# Antibody variants at the surface of endoribonuclease YbeY

The target was endoribonuclease YbeY from Candidatus Amesbacteria: MINTVIINELGYKVDRDGLLAAVEETIRSKGVKERTEIVISLVDEAEMKKLHKQYMETDETTDVLSFPLEFDRVYPDGITRLGDIAVCVPVAERQARENGRSIQEEINFLVRHGAMHLLGVHHE

The starting antibody Fv, numbered sequentially along its heavy (H:) and light (L:) chains, was: VH: QVQLQESGPGLVKPSQTLSLTCSFSGFSSKRTLGILGWIRQPSGKGLEWLAYIYRNDKKRYNPSLKSRLTISKDTSKNQVSLKITSVTAADTAVYFCARNSLGRLNYWGQGTLVTVSS VL: DIQMTQSTSSLSASVGDRVTITCRASQRISVYLAWYQQKPGKAVKLLIYYASLLQSGVPSRFSGSGSGTDYTLTISSLQQEDFATYFCQQAYDDSPTFGQGTKLEIK

Predicted complex (target, then binder):
């Protein structure tokens, strides 16, 4: 079971089933079989800038940020919590236009990238 | 297991510098040393955030106390330290070390009492 | 400075009761709200983050709700080990602030 929590306080129009599928596909592609949880926050540019200033340790992009937790830790409830992904929807909208694809396709791409980062793929 | 343990002097005289150390274990200092911070609680009172230190050595301080606070880390020893200068009786409190993940403090030490007294 | 207010400083209840603790922010905080449990002589424990998400290892009888400025922590069936002080905390800005706490006492 994969629990994907979506935080969308600003009410962006998104395909929630598409986001859930993108996360699930990424997690299963890395052979993860245990119960997992990911939090996805859909934010504007002001919030992304705030998150970048407040919490990031490196110069990261402004389209997606990821915040890994202790991936290999065993938790009492049997759920592995991978961490949080923040996606800046206005930036994704501009990138979608530049890349010639829909806004939803771009958001799904950024979510897959963030999920790979939480799984530690960025290390190699 | 993630563990945080504070150590401090117990008793400090007014006008002196209070020095605190937080030792941590149960996660890699290179990969999972997230944001560490200090929170204090005077007896019977609420919690007050003091400072954060980031893995990249970026620092944040409570604005009302900023001129008196210095936070630092030693990743080779898995330690974070806090200094508070020019202490008064108002600095008497239990001092907690905690780990911050996106603003939530997901792991706390048990706290160490510091008393400022003549 | 975002002020967090817990209007009830002390609450008496019995084992098995449903208990609700409230927290109000001085401005909207977009569900950047955490709840903590504090017992004397023990490390403070995170219970809830993002207003409603259960921290690892926390029993399912704990739940959180709310948005904007008004948030609640609920214990659905109080257990002996749940008698403690509960704090809310905003994580909206880079200067976190806490409510003053609600002490839950045995009746």
């Amino acid at each position: 079971m994969i629990n994907t929590v979506i935080i969308n306080e600003l009410g962006y129009k998104v395909d929630r089933d598409g986001l859930l599928a993108a996360v699930e596909e990424t997690i299963r592609s890395k052979g993860v079989k245990e119960r997992t949880e990911i939090v996805i926050s859909l934010v504007d540019e002001a919030e992304m800038k705030k998150l970048h200033k407040q919490y990031m340790e490196t110069d990261e992009t402004t389209d997606v940020l990821s915040f890994p937790l202790e991936f290999d830790r065993v938790y009492p409830d049997g759920i592995t919590r991978l961490g949080d992904i923040a996606v800046c929807v206005p930036v994704a909208e501009r990138q979608a236009r530049e890349n010639g694809r829909s806004i939803q396709e771009e958001i799904n791409f950024l979510v897959r990238h963030g999920a790979m980062h939480l799984l530690g793929v960025h290390h190699e | 297991q993630v563990q945080l343990q504070e150590s401090g002097p117990g008793l400090v005289k007014p006008s002196q510098t209070l020095s605190l150390t937080c030792s941590f274990s149960g996660f890699s200092s290179k990969r999972t040393l997230g944001i560490l911070g200090w929170i204090r609680q005077p007896s019977g009172k609420g919690l007050e955030w003091l400072a954060y230190i980031y893995r990249n050595d970026k620092k944040r301080y409570n604005p009302s106390l900023k001129s008196r606070l210095t936070i630092s880390k030693d990743t080779s020893k898995n330690q974070v330290s806090l200094k508070i200068t020019s202490v008064t009786a108002a600095d008497t409190a239990v001092y907690f070390c905690a780990r911050n993940s996106l603003g939530r403090l997901n792991y706390w030490g048990q706290g160490t009492l510091v008393t400022v007294s003549s | 400075d975002i002020q967090m207010t817990q209007s009830t400083s002390s609450l008496s209840a019995s084992v098995g009761d449903r208990v609700t603790i409230t927290c109000r922010a001085s401005q909207r905080i977009s569900v950047y709200l955490a709840w903590y449990q504090q017992k004397p002589g023990k490390a403070v424990k995170l219970l809830i983050y993002y207003a409603s998400l259960l921290q690892s290892g926390v029993p399912s009888r704990f739940s959180g709700s709310g948005s904007g400025t008004d948030y609640t922590l609920t214990i659905s069936s109080l257990q002996q080990e749940d008698f403690a002080t509960y704090f809310c905390q905003q994580a909206y800005d880079d200067s976190p602030t806490f409510g003053q706490g609600t002490k839950l006492e045995i009746k």

All structures and binding outcomes here were predicted by computation, and none was measured.

## The heavy-chain loops

In the first trial, H:L102P produced a predicted gain in binding. The CDR-H3 leucine had rested against target Y55, F67 and D84, and proline kept the two aromatic contacts. H:V2 and H:R99 settled against target E70 and L:L53 reached target I7, while the H:G103 backbone lost its hydrogen bond to target Y55. Proline restricts the backbone, so it may have steadied the loop beside the aromatic patch. This variant became the parent sequence, the best design so far and the base for further mutations.

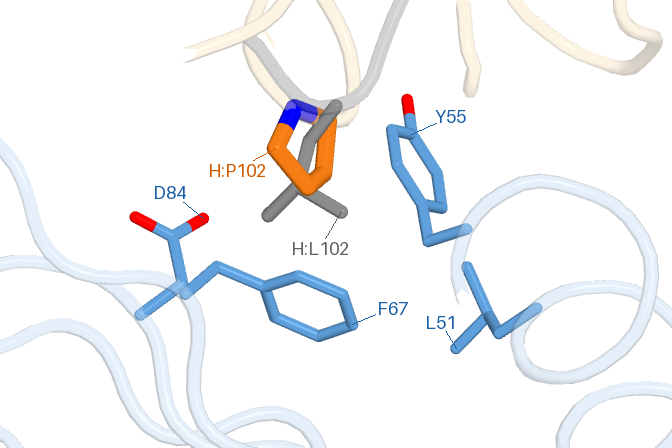
H:L102P beside target L51, Y55, F67 and D84, with the old side chain gray, the new one orange and target residues blue. Each close-up shows one of several predicted models, with close polar atoms joined by dashes; the description keeps to bonds found in a majority of the models.

Applied to this binder, H:Y54W was predicted to be neutral. The CDR-H2 tyrosine had lain against target Q54 and Y55. Tryptophan instead hydrogen-bonded to the backbone of target Q54, and H:N56 gained contact with target E57. These exchanges apparently balanced, and tyrosine stayed.

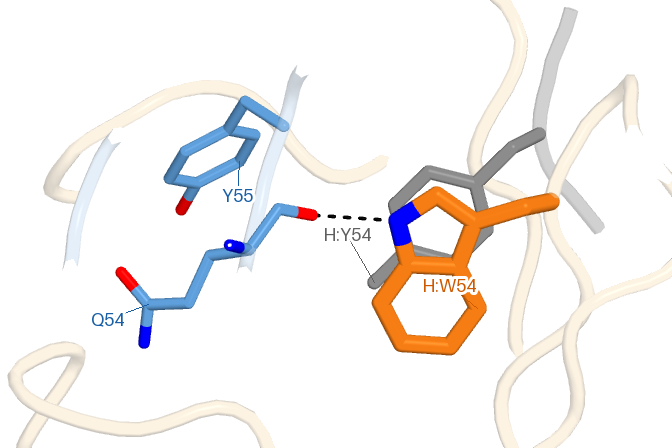
H:Y54W with target Q54 and Y55.

The H:R31H/H:L33H/H:R104L variant seemed, in prediction, to bind far less strongly than the parent sequence. H:R31 had touched target V121 and formed a salt bridge with target E124, H:R104 had paired with target D84, and H:L33 had no consistent partner. The variant could not be placed reliably and was dropped. Removing two positive charges that faced acidic residues was a plausible cause, though the three mutations were not separated.

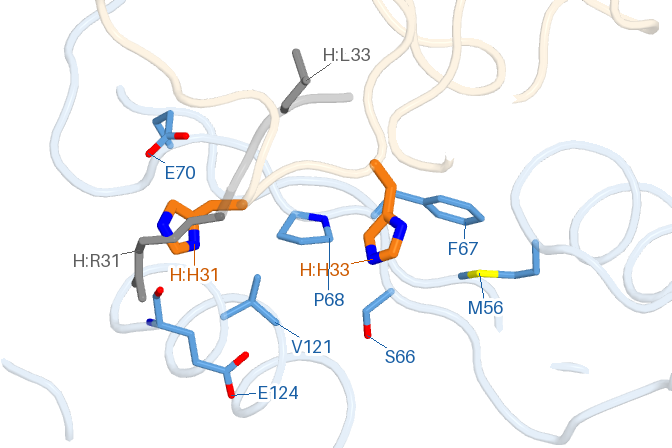
H:R31H and H:L33H, with target residues including F67, E70, V121 and E124.

## CDR1 of both chains

For H:T32V/L:V31L, the predicted call was worse. Threonine had leaned on target E70, which valine only grazed, while leucine preserved the light chain's contact with target E9. Valine has a methyl where threonine has a hydroxyl and may have suited the acidic neighbor less well, but the leucine could also have contributed. Neither was kept.

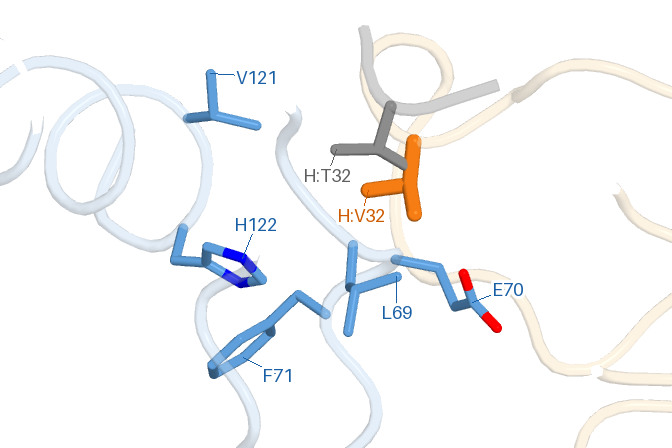
H:T32V with target L69, E70, F71, V121 and H122.

With H:T32V/L:Y32F in place, the binder was predicted to fall far below the parent sequence. L:Y32 had touched target E47 and L51 and hydrogen-bonded to that glutamate, a bond that phenylalanine's side chain cannot make. No dependable complex emerged, and the pair was discarded. Since H:T32V also appeared in the preceding, milder loss, suspicion fell on the missing tyrosine hydroxyl, although it was not tested alone.

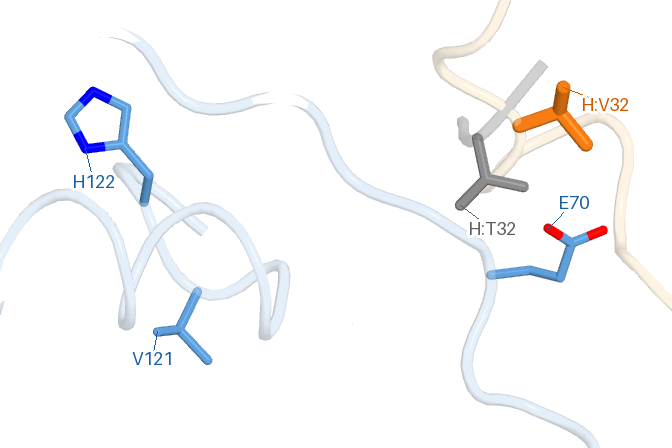
H:T32V with target E70, V121 and H122.

## Around the target helix from E47 to Y55

Introduced into the parent sequence, L:A91S improved predicted binding. The CDR-L3 alanine had made no lasting contact, whereas serine hydrogen-bonded through its backbone to target Q54. L:D94 gained a salt bridge with target K53 and H:N56 met target E57, though H:R99 no longer lay against target E70. Because the new bond used the backbone, serine probably acted by adjusting the loop. It was carried forward.

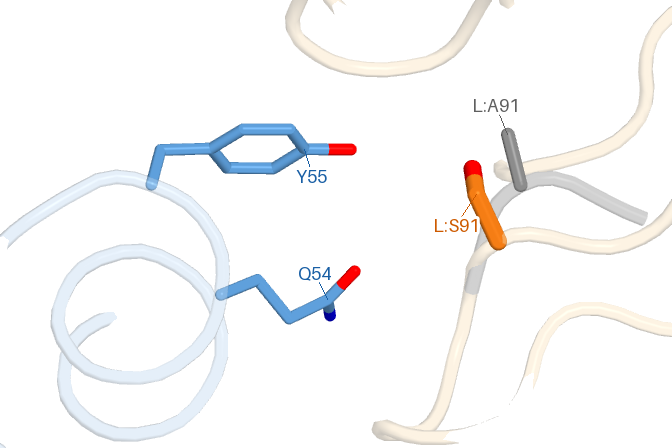
L:A91S with target Q54 and Y55.

H:Y54R was predicted to be strongly detrimental. Arginine kept tyrosine's contacts with target Q54 and added a hydrogen bond to the target K53 backbone, but gave up contact with target Y55. H:K58 lost its own bond to that lysine's backbone, and L:Y50 left target V39. Tryptophan had also lacked the target Y55 contact without penalty, so likelier explanations were the missing aromatic ring or the extra positive charge near H:K58 and target K53. Tyrosine was retained.

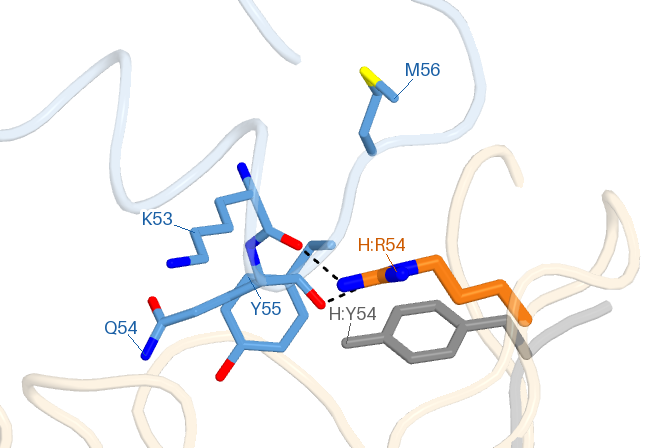
H:Y54R with target K53, Q54, Y55 and M56.

The H:N106I/L:V31Y/L:D93Q variant appeared to bind more strongly than the parent sequence when modelled. Isoleucine sat against target L69, which asparagine had only brushed. Tyrosine kept valine's contact with target E9 and added a hydrogen bond to target E47. Glutamine bonded through its backbone to target Q54, which aspartate had scarcely reached.

The whole binder also shifted. H:V2 engaged target V74 and Y75, and H:R55 bonded to the target P68 backbone, while L:Y32 left target L51 and L:Y50 lost target V39 and D84. No single mutation could claim the gain, and all three were adopted.

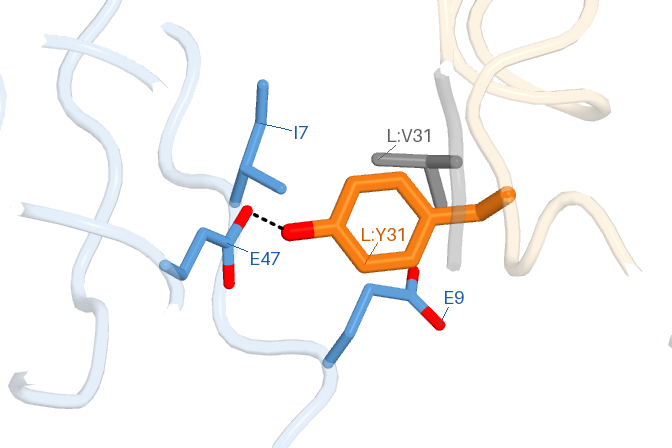
L:V31Y with target I7, E9 and E47.

## The aromatic patch and the target's loops

For H:R31E/H:Y54F/H:P102F, the computed verdict was far worse. In the parent sequence, H:R31 had contacted target F71 and the L118 backbone, H:Y54 had engaged target Q54 and Y55, and H:P102 had nestled against target Y55, F67 and D84. The mutations reversed a charge, removed a hydroxyl and replaced a compact ring with a bulky one. With no trustworthy bound arrangement, their effects could not be untangled, and all were left behind.

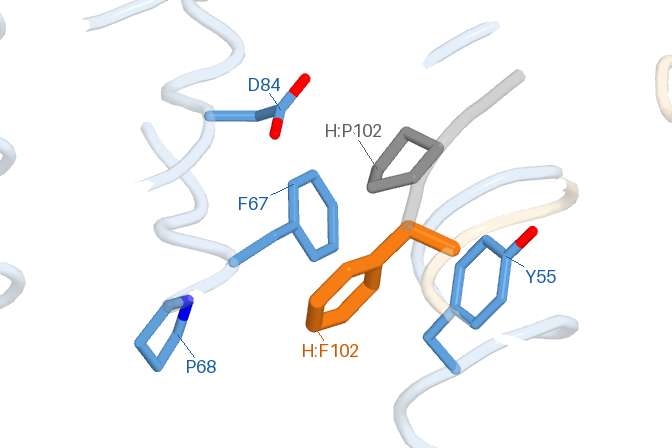
H:P102F with target Y55, F67, P68 and D84.

Carrying H:K30N, the binder matched the parent sequence in predicted binding. Neither residue at this CDR-H1 position held a steady contact, which probably explained the tolerance. Elsewhere, L:D94 gained a salt bridge with target K53 as H:K58 lost touch with target E57. The lysine remained.

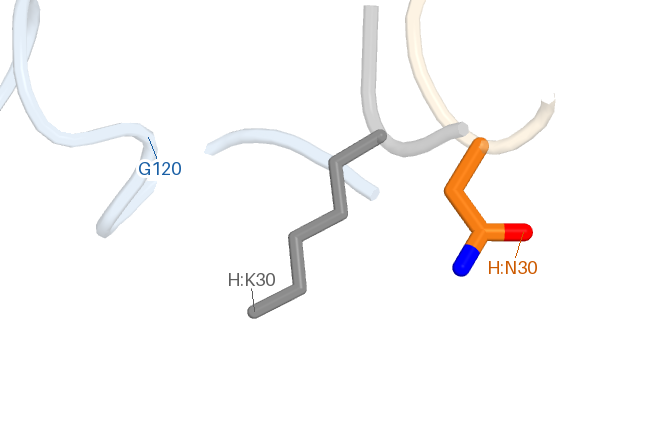
H:K30N with target G120.

Introducing H:Y107L/L:Q55A brought a gain in computed binding. Leucine covered target Y75 and P76 as tyrosine had, and alanine gave up glutamine's faint contacts with target E37 and R81. H:Q1 and H:I106 both closed on target Y75, although hydrogen bonds from H:S28 to target D72 and from H:R55 to the target P68 backbone disappeared. The smaller side chains may together have let this target loop fit more snugly. Both entered the parent sequence.

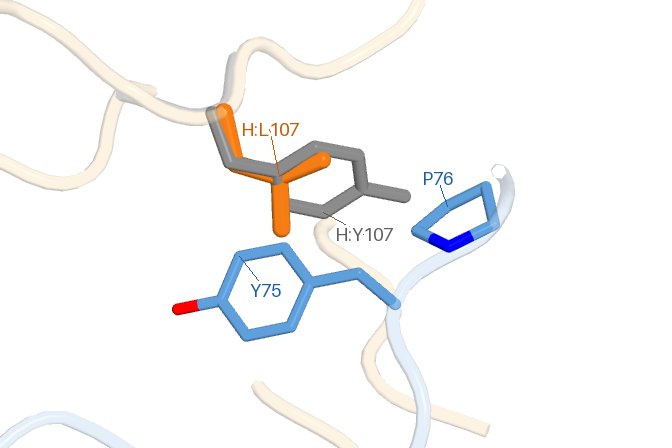
H:Y107L with target Y75 and P76.

## Near target E47 and D84

H:K58N/L:Y31V was predicted to leave binding about unchanged. Asparagine traded lysine's bond to the target K53 backbone for contact with target M56. Valine lost tyrosine's contacts with target I7, E9 and E47. H:Y54 also lost its bond to target Q54, but H:R55 and H:R60 gained bonds to the backbones of target P68 and Q54, respectively, perhaps in compensation. The pair was not adopted.

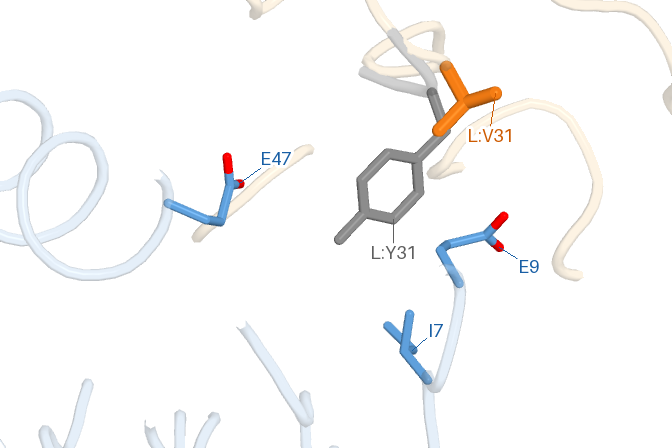
L:Y31V with target I7, E9 and E47.

The modelled H:R104S variant seemed to bind less strongly than the parent sequence. Arginine had formed a salt bridge with target D84, whereas the short, neutral serine found no stable partner. Hydrogen bonds from H:R60, H:R99 and H:G103 also vanished, though H:I106 gained contact with target L69. This single mutation suggested that the salt bridge both attracted the target and helped position CDR-H3. Arginine stayed.

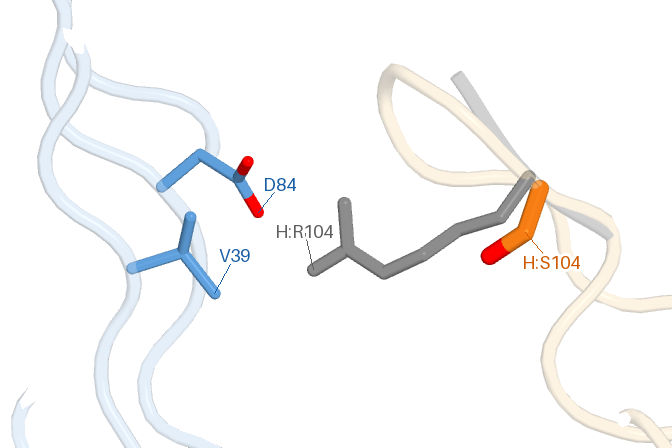
H:R104S with target V39 and D84.

With H:R31S/H:P102Y/L:Y32E, the binder was predicted to underperform the parent sequence by a wide margin. Serine hydrogen-bonded to target E70, where arginine had bonded to target H122. H:Y102 kept target F67 and D84 and reached S41 and L51, but lost Y55. L:E32 formed a salt bridge with target K50, yet put a negative charge beside target E47, formerly a hydrogen-bond partner. Repulsion there and extra bulk in CDR-H3 were both plausible causes. The variant was set aside.

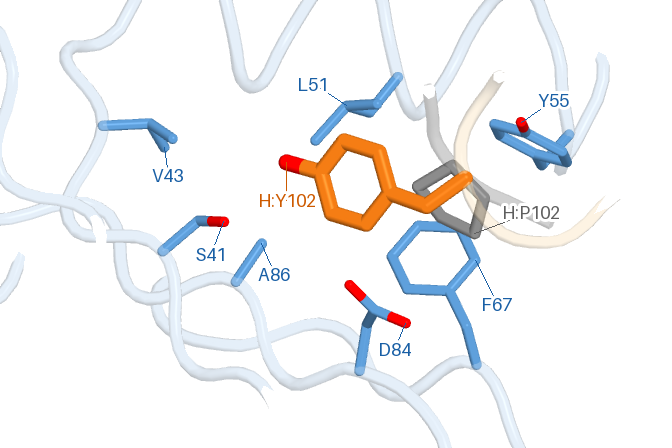
H:P102Y with target residues including S41, L51, Y55, F67 and D84.

## The interface as a whole

The best design carried H:L102P/H:N106I/H:Y107L and L:V31Y/L:Q55A/L:A91S/L:D93Q. It ranked far above the start in predicted binding, with a confidently modelled interface.

Its sequence was: VH: QVQLQESGPGLVKPSQTLSLTCSFSGFSSKRTLGILGWIRQPSGKGLEWLAYIYRNDKKRYNPSLKSRLTISKDTSKNQVSLKITSVTAADTAVYFCARNSPGRLILWGQGTLVTVSS VL: DIQMTQSTSSLSASVGDRVTITCRASQRISYYLAWYQQKPGKAVKLLIYYASLLASGVPSRFSGSGSGTDYTLTISSLQQEDFATYFCQQSYQDSPTFGQGTKLEIK

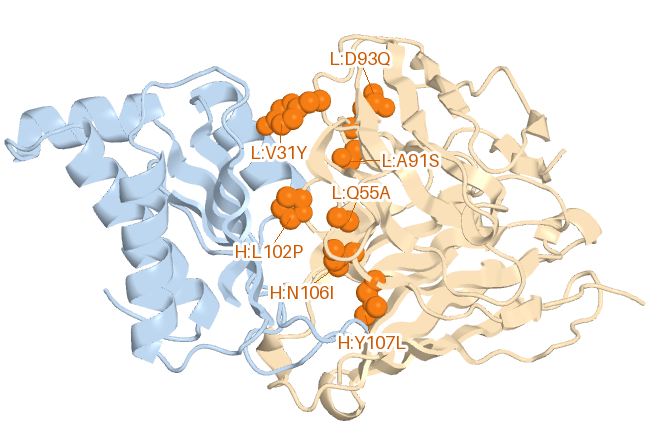
The whole final complex, with the target pale blue, the binder pale orange and side chains that differ from the start as orange spheres.

The predictions favored a compact proline at H:102 against target Y55 and F67, arginine at H:104 opposite target D84, and serine at L:91 and tyrosine or tryptophan at H:54 beside target Q54. Single mutations supported each of these. Combined mutations, less decisively, favored aliphatic side chains at H:106 and H:107 near target Y75, alanine at L:55, glutamine at L:93 and tyrosine at L:32 bonding to target E47. Tyrosine at L:31 appeared more dispensable.

The predictions argued against arginine at H:54 and against losing the salt bridge to target D84. On the weaker evidence of grouped mutations, they also discouraged large aromatics at H:102, replacing H:R31 or H:T32, and placing a negative charge beside target E47.